Antibody design against the small subunit of nitrite reductase

The target is the nitrite reductase (NADH) small subunit from Actinomycetota: MTRWTVVCRYDDLIPERGVAALVDGEAVAVFRTHDGVLHALSNTDPFSEASVLSRGIVGDRDGAPTVASPIYKQRFDLRTGTCLDDPDVAVARYPVRVTDGIVEVGGA

The starting binder is an antibody Fv: VH: EVTLKESGPALVKPTQTLTLTCTFSGFSLDDKRIGVGWIRQPPGKALEWLANINSKDKKRYNPSLKNRLTISKDTSKNQVVLTMTNMDPVDTATYYCARLLLLAFDVWGQGTMVTVSS VL: DIQMTQSPSSLSASVGDRVTITCLASEDIYFHLAWYQQKPGKAPKLLIYAADLLQSGVPSRFSGSGSGTDYTLTISSLQPEDFATYYCQQSRPKQWTFGGGTKVEIK

Predicted starting complex, target first:
Amino acid sequence: MTRWTVVCRYDDLIPERGVAALVDGEAVAVFRTHDGVLHALSNTDPFSEASVLSRGIVGDRDGAPTVASPIYKQRFDLRTGTCLDDPDVAVARYPVRVTDGIVEVGGA
Amino acid sequence: EVTLKESGPALVKPTQTLTLTCTFSGFSLDDKRIGVGWIRQPPGKALEWLANINSKDKKRYNPSLKNRLTISKDTSKNQVVLTMTNMDPVDTATYYCARLLLLAFDVWGQGTMVTVSS
Amino acid sequence: DIQMTQSPSSLSASVGDRVTITCLASEDIYFHLAWYQQKPGKAPKLLIYAADLLQSGVPSRFSGSGSGTDYTLTISSLQPEDFATYYCQQSRPKQWTFGGGTKVEIK
Repeated sequence: MTRWTVVCRYDDLIPERGVAALVDGEAVAVFRTHDGVLHALSNTDPFSEASVLSRGIVGDRDGAPTVASPIYKQRFDLRTGTCLDDPDVAVARYPVRVTDGIVEVGGA
Repeated sequence: EVTLKESGPALVKPTQTLTLTCTFSGFSLDDKRIGVGWIRQPPGKALEWLANINSKDKKRYNPSLKNRLTISKDTSKNQVVLTMTNMDPVDTATYYCARLLLLAFDVWGQGTMVTVSS
Repeated sequence: DIQMTQSPSSLSASVGDRVTITCLASEDIYFHLAWYQQKPGKAPKLLIYAADLLQSGVPSRFSGSGSGTDYTLTISSLQPEDFATYYCQQSRPKQWTFGGGTKVEIK
């Protein structure tokens, strides 16, 4: 059974920006893209091992939403967590939902 | 159009080394997003992952077969080569190569049947 | 190493039926899961990647769901061309592990 952690109000999220939250002891980055869709990924950049992905630059590759890590600029697909610069690297993806205007992230 | 084709011997004797070549077109291993993997399937049985190689020459092997497998690439020829040592009749299978994209095998070769017997 | 348990191993169904196939991972795989269809004598074909994203050209009657360790492939209304064997495959780096397969047969 998924345990849901409250993160923030949906309307507090800035489009094309990320926030960091602690979800069951894990740092998770939550992004709202320009189309209003939410994505939740591990905040840990696997290349630098730093907890920074929420500070990354949101972009687009061929219609797929991405985030570039602020450290070495590797790009991650926001829908899948896969790295666009190394095909066997990915970050964890987390369930995310909105309930009564509140953003919640599911734990592992 | 993306295609992959496996080539190699159809028959191998026990203890011999199998060498399979995957020749592909429509993509390049210069592309950072792309890898190529090998998967086998014994007749009537499930798929079994063998190995992957990516554009950065990073190699991953099935741990149960790690000591028997070597994967390599020649980007200029659009080829990936798998070598499997000490073949045994239980290794009789169809061998596939496939493109790795977004952690999934999105395009597969037709497969090549390899029989291991005396 | 991550073990994948796929169930059922086989099922019989009629055209129009809703079919559900389940994969259980031995540890969390964070949506890094794909579904494949394989017809006899043919190579597998990718249906779903990242647990719930439909591959281009795949009919919308196929869908994926789940999270954590529990994942499901659903065929909302089975068609004659859907009788095949289905495989899940986890790809939490550094391994790619297939499930044992589910054979879907005509009732």

The site centers on the target's stretch from Arg79 to Pro95. The heavy chain (HC) faces an acidic loop containing Asp85, Asp86 and Asp88, while the light chain (LC) covers Thr80 and Ala90 through Pro95. Antibody residues carry an HC or LC label, and unlabelled residues belong to the target. Numbering is sequential along each chain.

Each step alters the parent sequence, meaning the best design so far. All structures and outcomes are computed predictions, with no assay behind them.

Step 1. What does LC D28R/F31R/L53D/P93A do? In that order, the original residues touch Ala108, the Arg93 to Pro95 patch, Arg79 and Ala90. Result: Predicted binding is much weaker. The variant cannot be placed reliably on the target, so its contacts are unknown. Swapping an aromatic ring for a positive charge beside Arg93 may contribute.

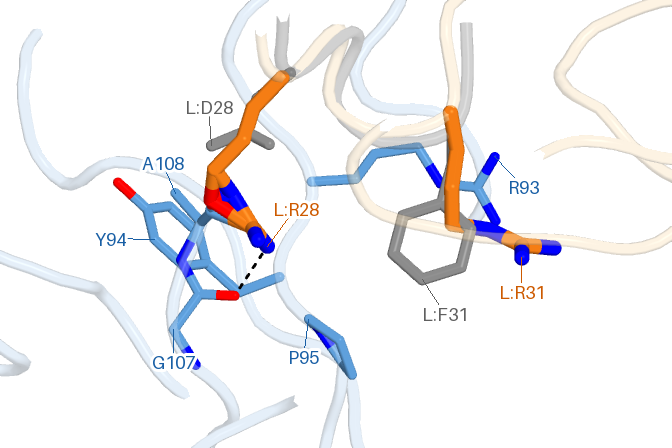
LC F31R/D28R near Arg93, Tyr94, Pro95 and Ala108, with old side chains gray, new ones orange and target residues blue. In every panel, a dashed line is a polar contact in that particular model; the text counts only contacts that most of the models share.

Step 2. How does HC R60Y with LC Y49T fare? HC Arg60 forms a salt bridge with Asp88, and the framework residue LC Tyr49 rests on Thr80. Result: The variant ranks far lower. HC Tyr60 only packs against Asp88, LC Thr49 makes no lasting contact, and HC Lys58 also loses its bridge to Asp88. Leaving that carboxylate without its positive partners is a plausible cost.

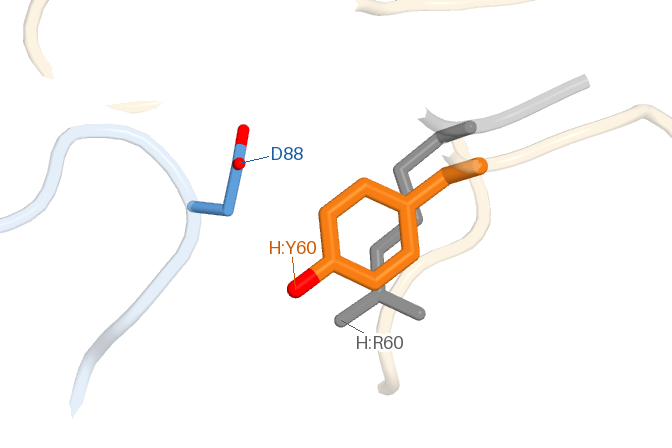
HC R60Y beside Asp88.

Step 3. What follows from LC D28I/F31Y/A50L? LC Asp28 touches Ala108, LC Phe31 covers Arg93 to Pro95, and LC Ala50 sits on Thr80 while its backbone hydrogen-bonds to Arg93. Result: The combination is predicted to impair binding. LC Ile28 only grazes Ala108, and LC Tyr31 misses Tyr94. LC Leu50 reaches Thr82, but LC Tyr49 and LC Leu53 lose their packing, suggesting that the added bulk displaces its neighbors.

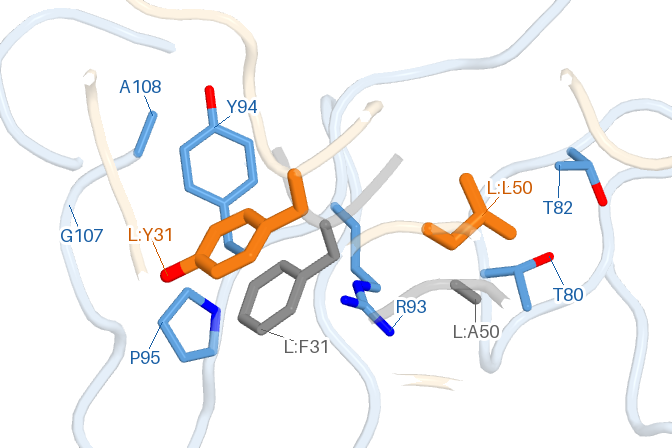
LC F31Y/A50L with Thr80, Thr82 and Arg93 to Pro95.

Step 4. What about HC R33F with LC Y30D/H32F/A50D? HC Arg33 lies on Leu84, close to the like charge of Arg61. LC Tyr30 contacts Ala92 and Tyr94, LC His32 hydrogen-bonds to the Val91 backbone, and LC Ala50 meets Thr80. Result: Predicted affinity is far lower, and no dependable complex emerges. Burying new carboxylates and removing the histidine's hydrogen-bonding groups could both be costly.

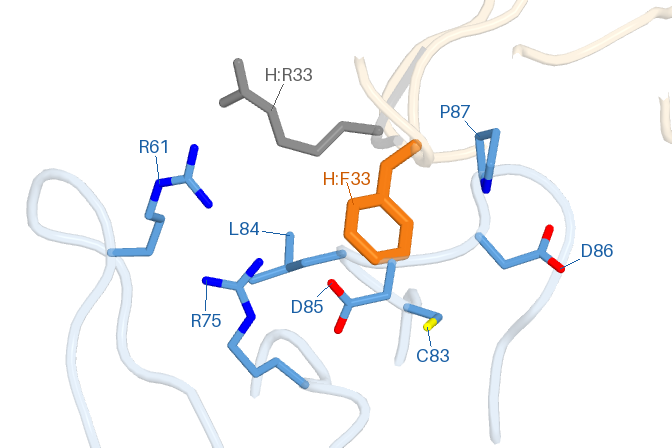
HC R33F, laid onto the parent's pose, near Arg61 and Leu84.

Step 5. Where does HC N54Y with LC D28T rank? HC Asn54 hydrogen-bonds to Asp86 and Asp88 and touches Pro87, while LC Asp28 contacts Ala108. Result: It ranks higher and becomes the parent sequence. HC Tyr54 lies against Pro87 and Asp88, hydrogen-bonding to the latter, and LC Thr28 stays on Ala108. HC Lys58 gains packing on Asp88 as LC Trp96 loses it. A ring that both packs and bonds may suit this loop, though neither change is tested alone.

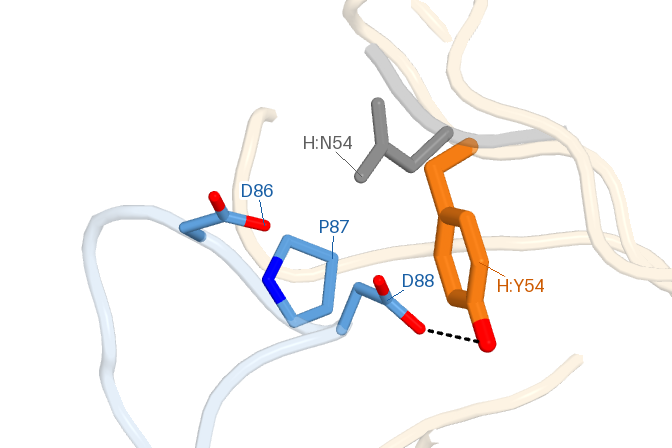
HC N54Y against Asp86, Pro87 and Asp88.

Step 6. What is the effect of HC R33M/Y54N/L103N? HC Arg33 now bridges to Asp62 while lying on Leu84 near Arg61. HC Tyr54 covers Pro87 and Asp88, and HC Leu103 touches Thr82. Result: Predicted binding is stronger, and all three changes carry forward. HC Met33 keeps the Leu84 contact, HC Asn54 bonds to Asp86, and HC Asn103 pairs backbone to backbone with Pro87. HC Asn52 and HC Leu100 engage Asp88, which loses its bridge to HC Lys58. The gain may come from this rearrangement or from less repulsion near Arg61.

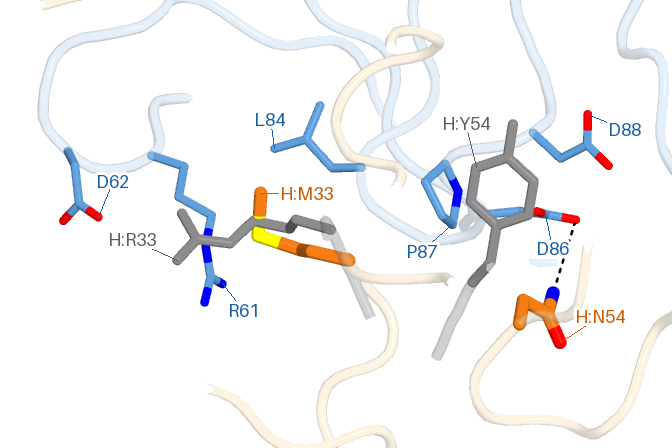
HC R33M/Y54N with Arg61, Asp62, Leu84 and Asp86 to Asp88.

Step 7. What happens with HC M33R/K58R and LC T28D/H32F? HC Met33 touches Leu84, HC Lys58 bridges to Asp86, LC Thr28 meets Ala108, and LC His32 rests on Ala90 while bonding to Val91. Result: The design ranks far lower. HC Arg33 is back beside Arg61, HC Arg58 keeps the bridge, and HC Asn52 and HC Leu100 let go of Asp88. LC Phe32 still touches Ala90 but cannot bond to the Val91 backbone, a likely part of the loss.

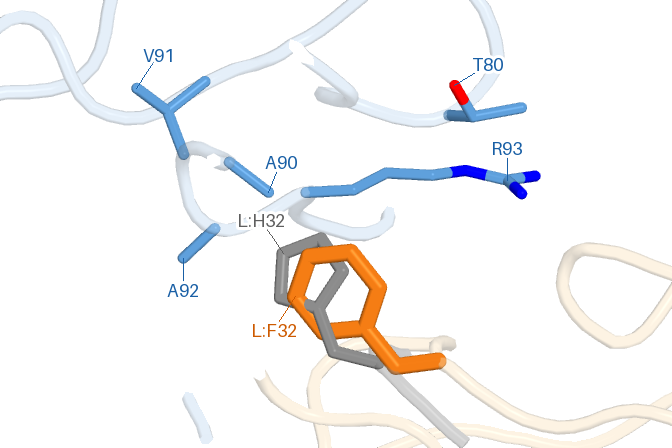
LC H32F beside Ala90, Val91 and Ala92.

Step 8. How does HC N54Y/L102N/N103L with LC P93K compare? HC Asn54 bonds to Asp86, HC Leu102 touches Thr82, and HC Asn103 bonds to the Pro87 backbone. LC Pro93 has no consistent partner. Result: Predicted affinity is higher, making this the parent sequence. HC Leu103 takes over Thr82, which HC Asn102 only brushes, and LC Lys93 stays unengaged. HC Tyr54 and HC Lys58 regain Asp88 as HC Asn52 and HC Leu100 release it. Since this undoes two changes from step 6, their value probably depends on the surrounding residues.

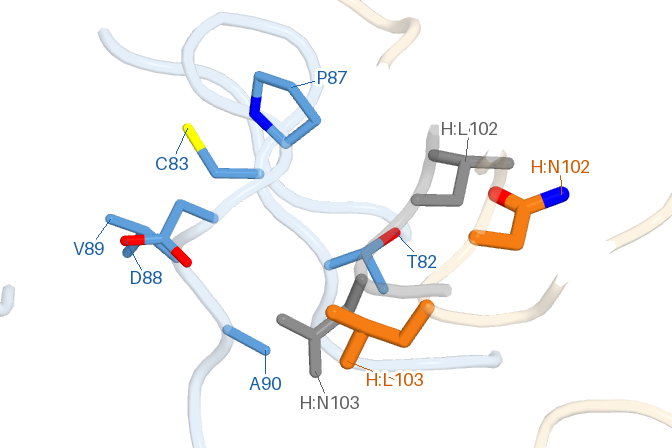
HC N103L/L102N near Thr82, Pro87 and Asp88.

Step 9. What comes of HC I34M/L103W with LC F31R? HC Ile34 grazes Pro87, HC Leu103 rests on Thr82, and LC Phe31 spans Arg93 to Pro95. Result: The changes are predicted to impair binding severely. HC Trp103 spreads over Thr82 and Pro87 to Ala90, yet HC Tyr54 loses its bond to Asp88 and HC Lys32 its packing on Asp85. LC Arg31 puts a positive charge beside Arg93. Repulsion and disturbed neighbors may outweigh the tryptophan's extra contacts.

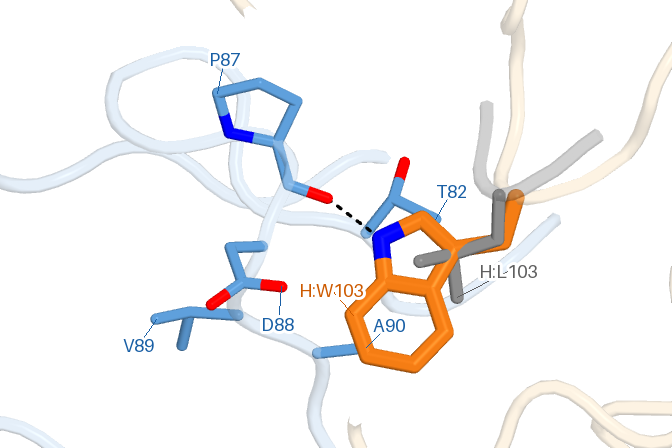
HC L103W with Thr82 and Pro87 to Ala90.

Step 10. What does HC M33R with LC T28D/Q95P do? HC Met33 lies against Arg61 and Leu84, LC Thr28 touches Ala108, and LC Gln95 has no regular contact. Result: Predicted binding is essentially unchanged, and the parent sequence stays. HC Arg33 keeps Leu84 and bridges to Asp62, while LC Lys94 gains a bridge to Asp88. The first two changes also appear in step 7, so their tolerance here casts suspicion on that step's other changes.

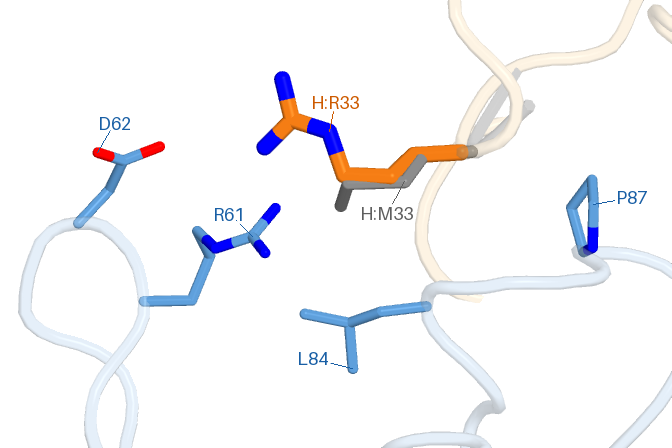
HC M33R among Arg61, Asp62 and Leu84.

Step 11. How does HC K32I/M33V/Y54M with LC Y49F fare? HC Lys32 bridges to Asp85 near Arg75, HC Met33 contacts Arg61 and Leu84, HC Tyr54 bonds to Asp88, and LC Tyr49 touches Thr80. Result: Predicted affinity is much lower. Every replacement preserves the packing, but the salt bridge and hydrogen bond disappear. Nonpolar contact alone seems insufficient for the acidic loop.

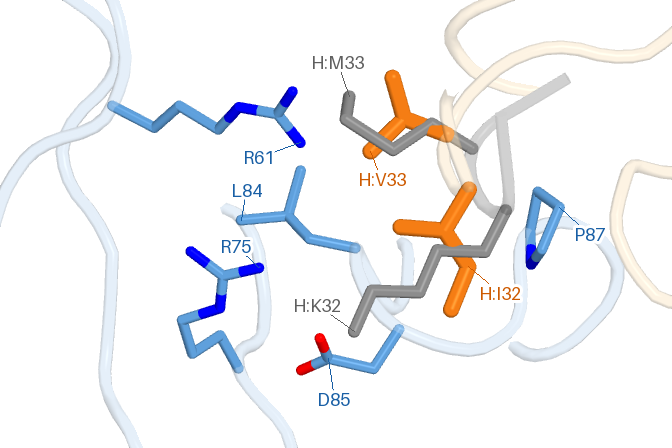
HC K32I/M33V near Arg61, Arg75, Leu84 and Asp85.

Step 12. Where does HC I34V/K58R with LC F31M/Q55E land? HC Ile34 skims Pro87, HC Lys58 bridges to Asp86 and Asp88, LC Phe31 covers Arg93 to Pro95, and LC Gln55 lacks a stable contact. Result: It ranks about level with the parent sequence and is not kept. HC Arg58 preserves the bridges, LC Met31 covers the same patch, and LC Tyr30 adds bonds to Glu26 and Arg93. Conserving charge at one site and nonpolar bulk at the other likely explains the tie.

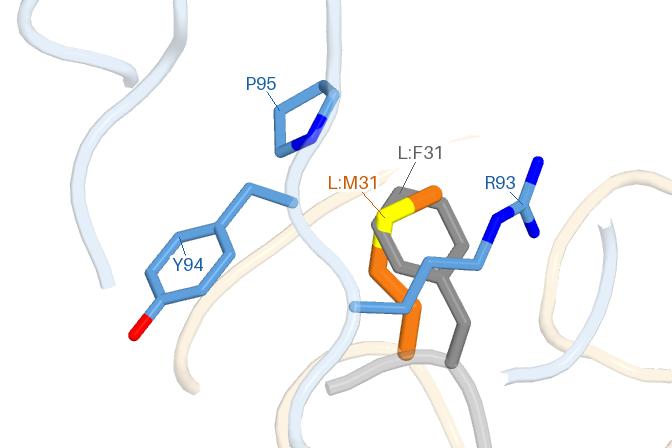
LC F31M against Arg93, Tyr94 and Pro95.

Step 13. What about HC K32R/I34W/R60Y with LC H32Y? HC Lys32 and HC Arg60 bridge to Asp85 and Asp88 respectively, HC Ile34 grazes Pro87, and LC His32 bonds to Val91. Result: Predicted binding is far weaker. LC Tyr32 bonds to the backbones of Val91 and Ala92, but HC Arg32 hardly reaches Asp85, and HC Trp34 still only skims Pro87. HC Tyr60 offers Asp88 a neutral hydrogen bond, while HC Tyr54 loses its own. The missing salt bridges may dominate, echoing steps 2 and 11.

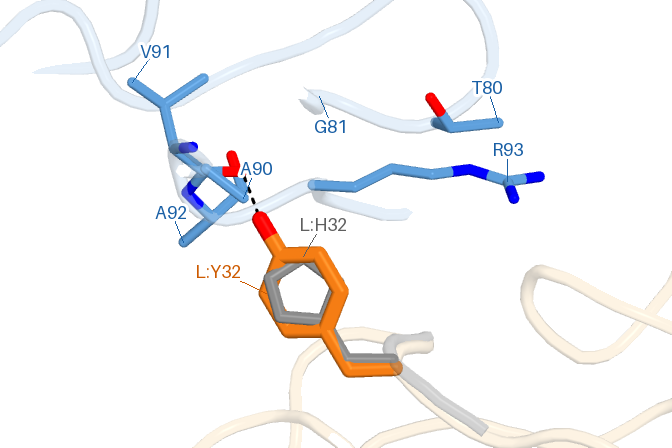
LC H32Y alongside Ala90, Val91 and Ala92.

Step 14. What follows from HC R60L/L103T with LC Y49M? The outgoing residues bridge to Asp88, touch Thr82 and touch Thr80, respectively. Result: This variant ranks lower. HC Leu60 scarcely meets Asp88, HC Thr103 bonds backbone to backbone with Pro87, and LC Met49 stays on Thr80. The lost bridge is again a suspect, perhaps cushioned by new packing on Asp88 from HC Thr103 and LC Trp96.

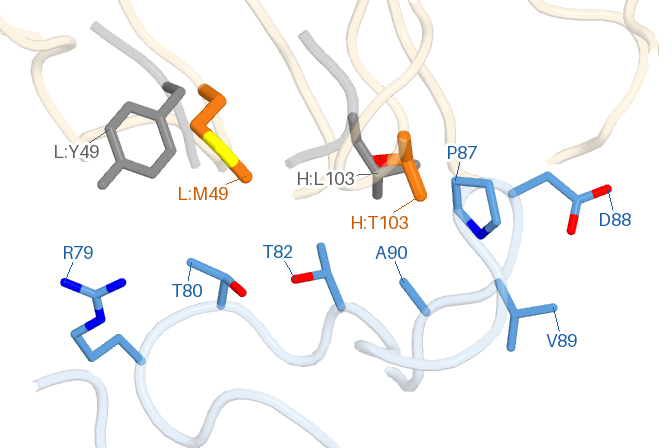
HC L103T and LC Y49M with Thr80, Thr82, Pro87 and Asp88.

Step 15. What happens with HC L103I and LC A50R/D52E/R92Y? HC Leu103 touches Thr82, LC Ala50 sits on Thr80, LC Asp52 bridges to Arg93, and LC Arg92 brushes Ala90 to Ala92. Result: Predicted affinity drops sharply. The first three replacements keep those contacts, while LC Tyr92 finds no stable partner. LC Tyr49 leaves Thr80, and HC Tyr54 shifts its bond from Asp88 to Pro87. Crowding by LC Arg50 is possible, but the contacts do not clearly explain so large a fall.

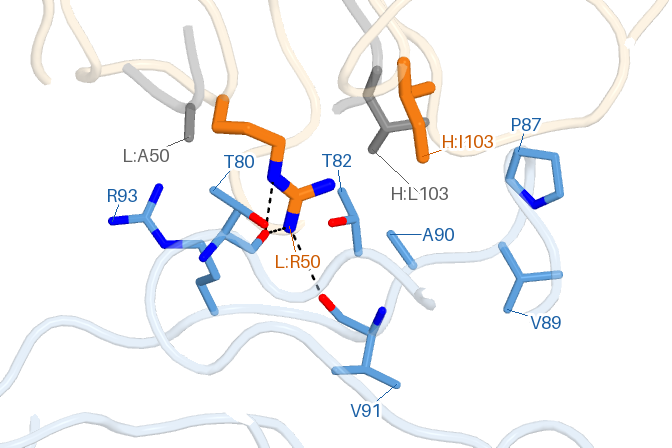
LC A50R and HC L103I near Thr80, Thr82 and Arg93.

Step 16. How does HC K58R with LC T28L/Y30M/F31V compare? HC Lys58 bridges to Asp86 and Asp88, while the three LC residues together cover Ala92 to Pro95 and Ala108. Result: It ranks far lower, with no trustworthy binding geometry. Because HC K58R is tolerated in step 12, the LC changes are the likelier cause, particularly the removal of adjacent aromatic rings.

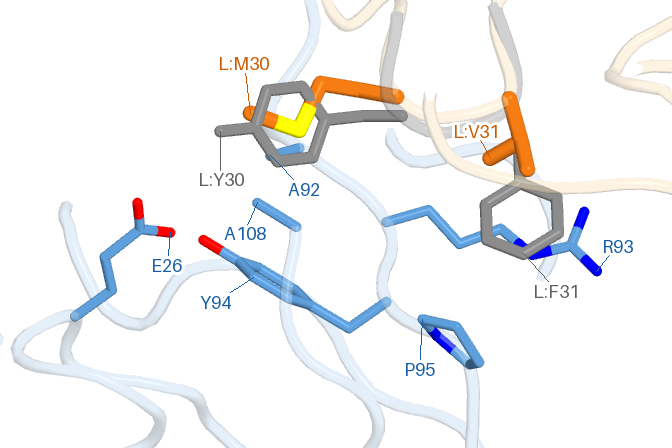
LC Y30M/F31V, laid onto the parent's pose, near Glu26, Ala92 to Pro95 and Ala108.

The best design overall comes from step 8. It carries HC R33M/N54Y/L102N and LC D28T/P93K, ranks far above the start, and has a confidently predicted interface.

Its sequence is: VH: EVTLKESGPALVKPTQTLTLTCTFSGFSLDDKMIGVGWIRQPPGKALEWLANIYSKDKKRYNPSLKNRLTISKDTSKNQVVLTMTNMDPVDTATYYCARLLNLAFDVWGQGTMVTVSS VL: DIQMTQSPSSLSASVGDRVTITCLASETIYFHLAWYQQKPGKAPKLLIYAADLLQSGVPSRFSGSGSGTDYTLTISSLQPEDFATYYCQQSRKKQWTFGGGTKVEIK

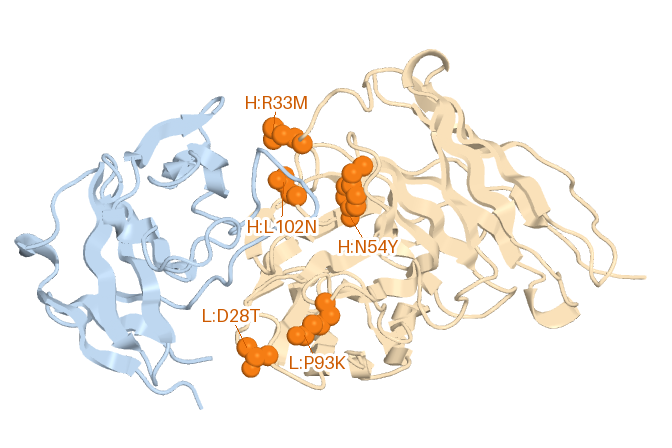
The final complex, with the target pale blue, the binder pale orange and side chains that differ from the start as orange spheres.

On the heavy chain, the predictions favor positive side chains facing the acidic loop: HC Lys32 at Asp85, lysine or arginine at HC 58 for Asp86 and Asp88, and HC Arg60 at Asp88. HC Tyr54 adds packing and a hydrogen bond, and HC Leu103 covers Thr82, although asparagines can serve at both in another context. HC 33 lies on Leu84 and accepts methionine or arginine.

On the light chain, they favor close packing over Ala92 to Pro95, with LC Tyr30 and phenylalanine or methionine at LC 31. They also favor LC His32 for the Val91 backbone and LC Tyr49 with a small LC Ala50 at Thr80, while LC Asp52 pairs with Arg93.

Because the changes come in groups, these preferences are inferences. Still, the predictions argue against removing the acidic loop's charged partners, putting arginine at LC 31 beside Arg93, enlarging LC Ala50, or stripping the rings from LC 30 and LC 31 together. Extra contacts from a bulkier residue do not by themselves mean stronger predicted binding.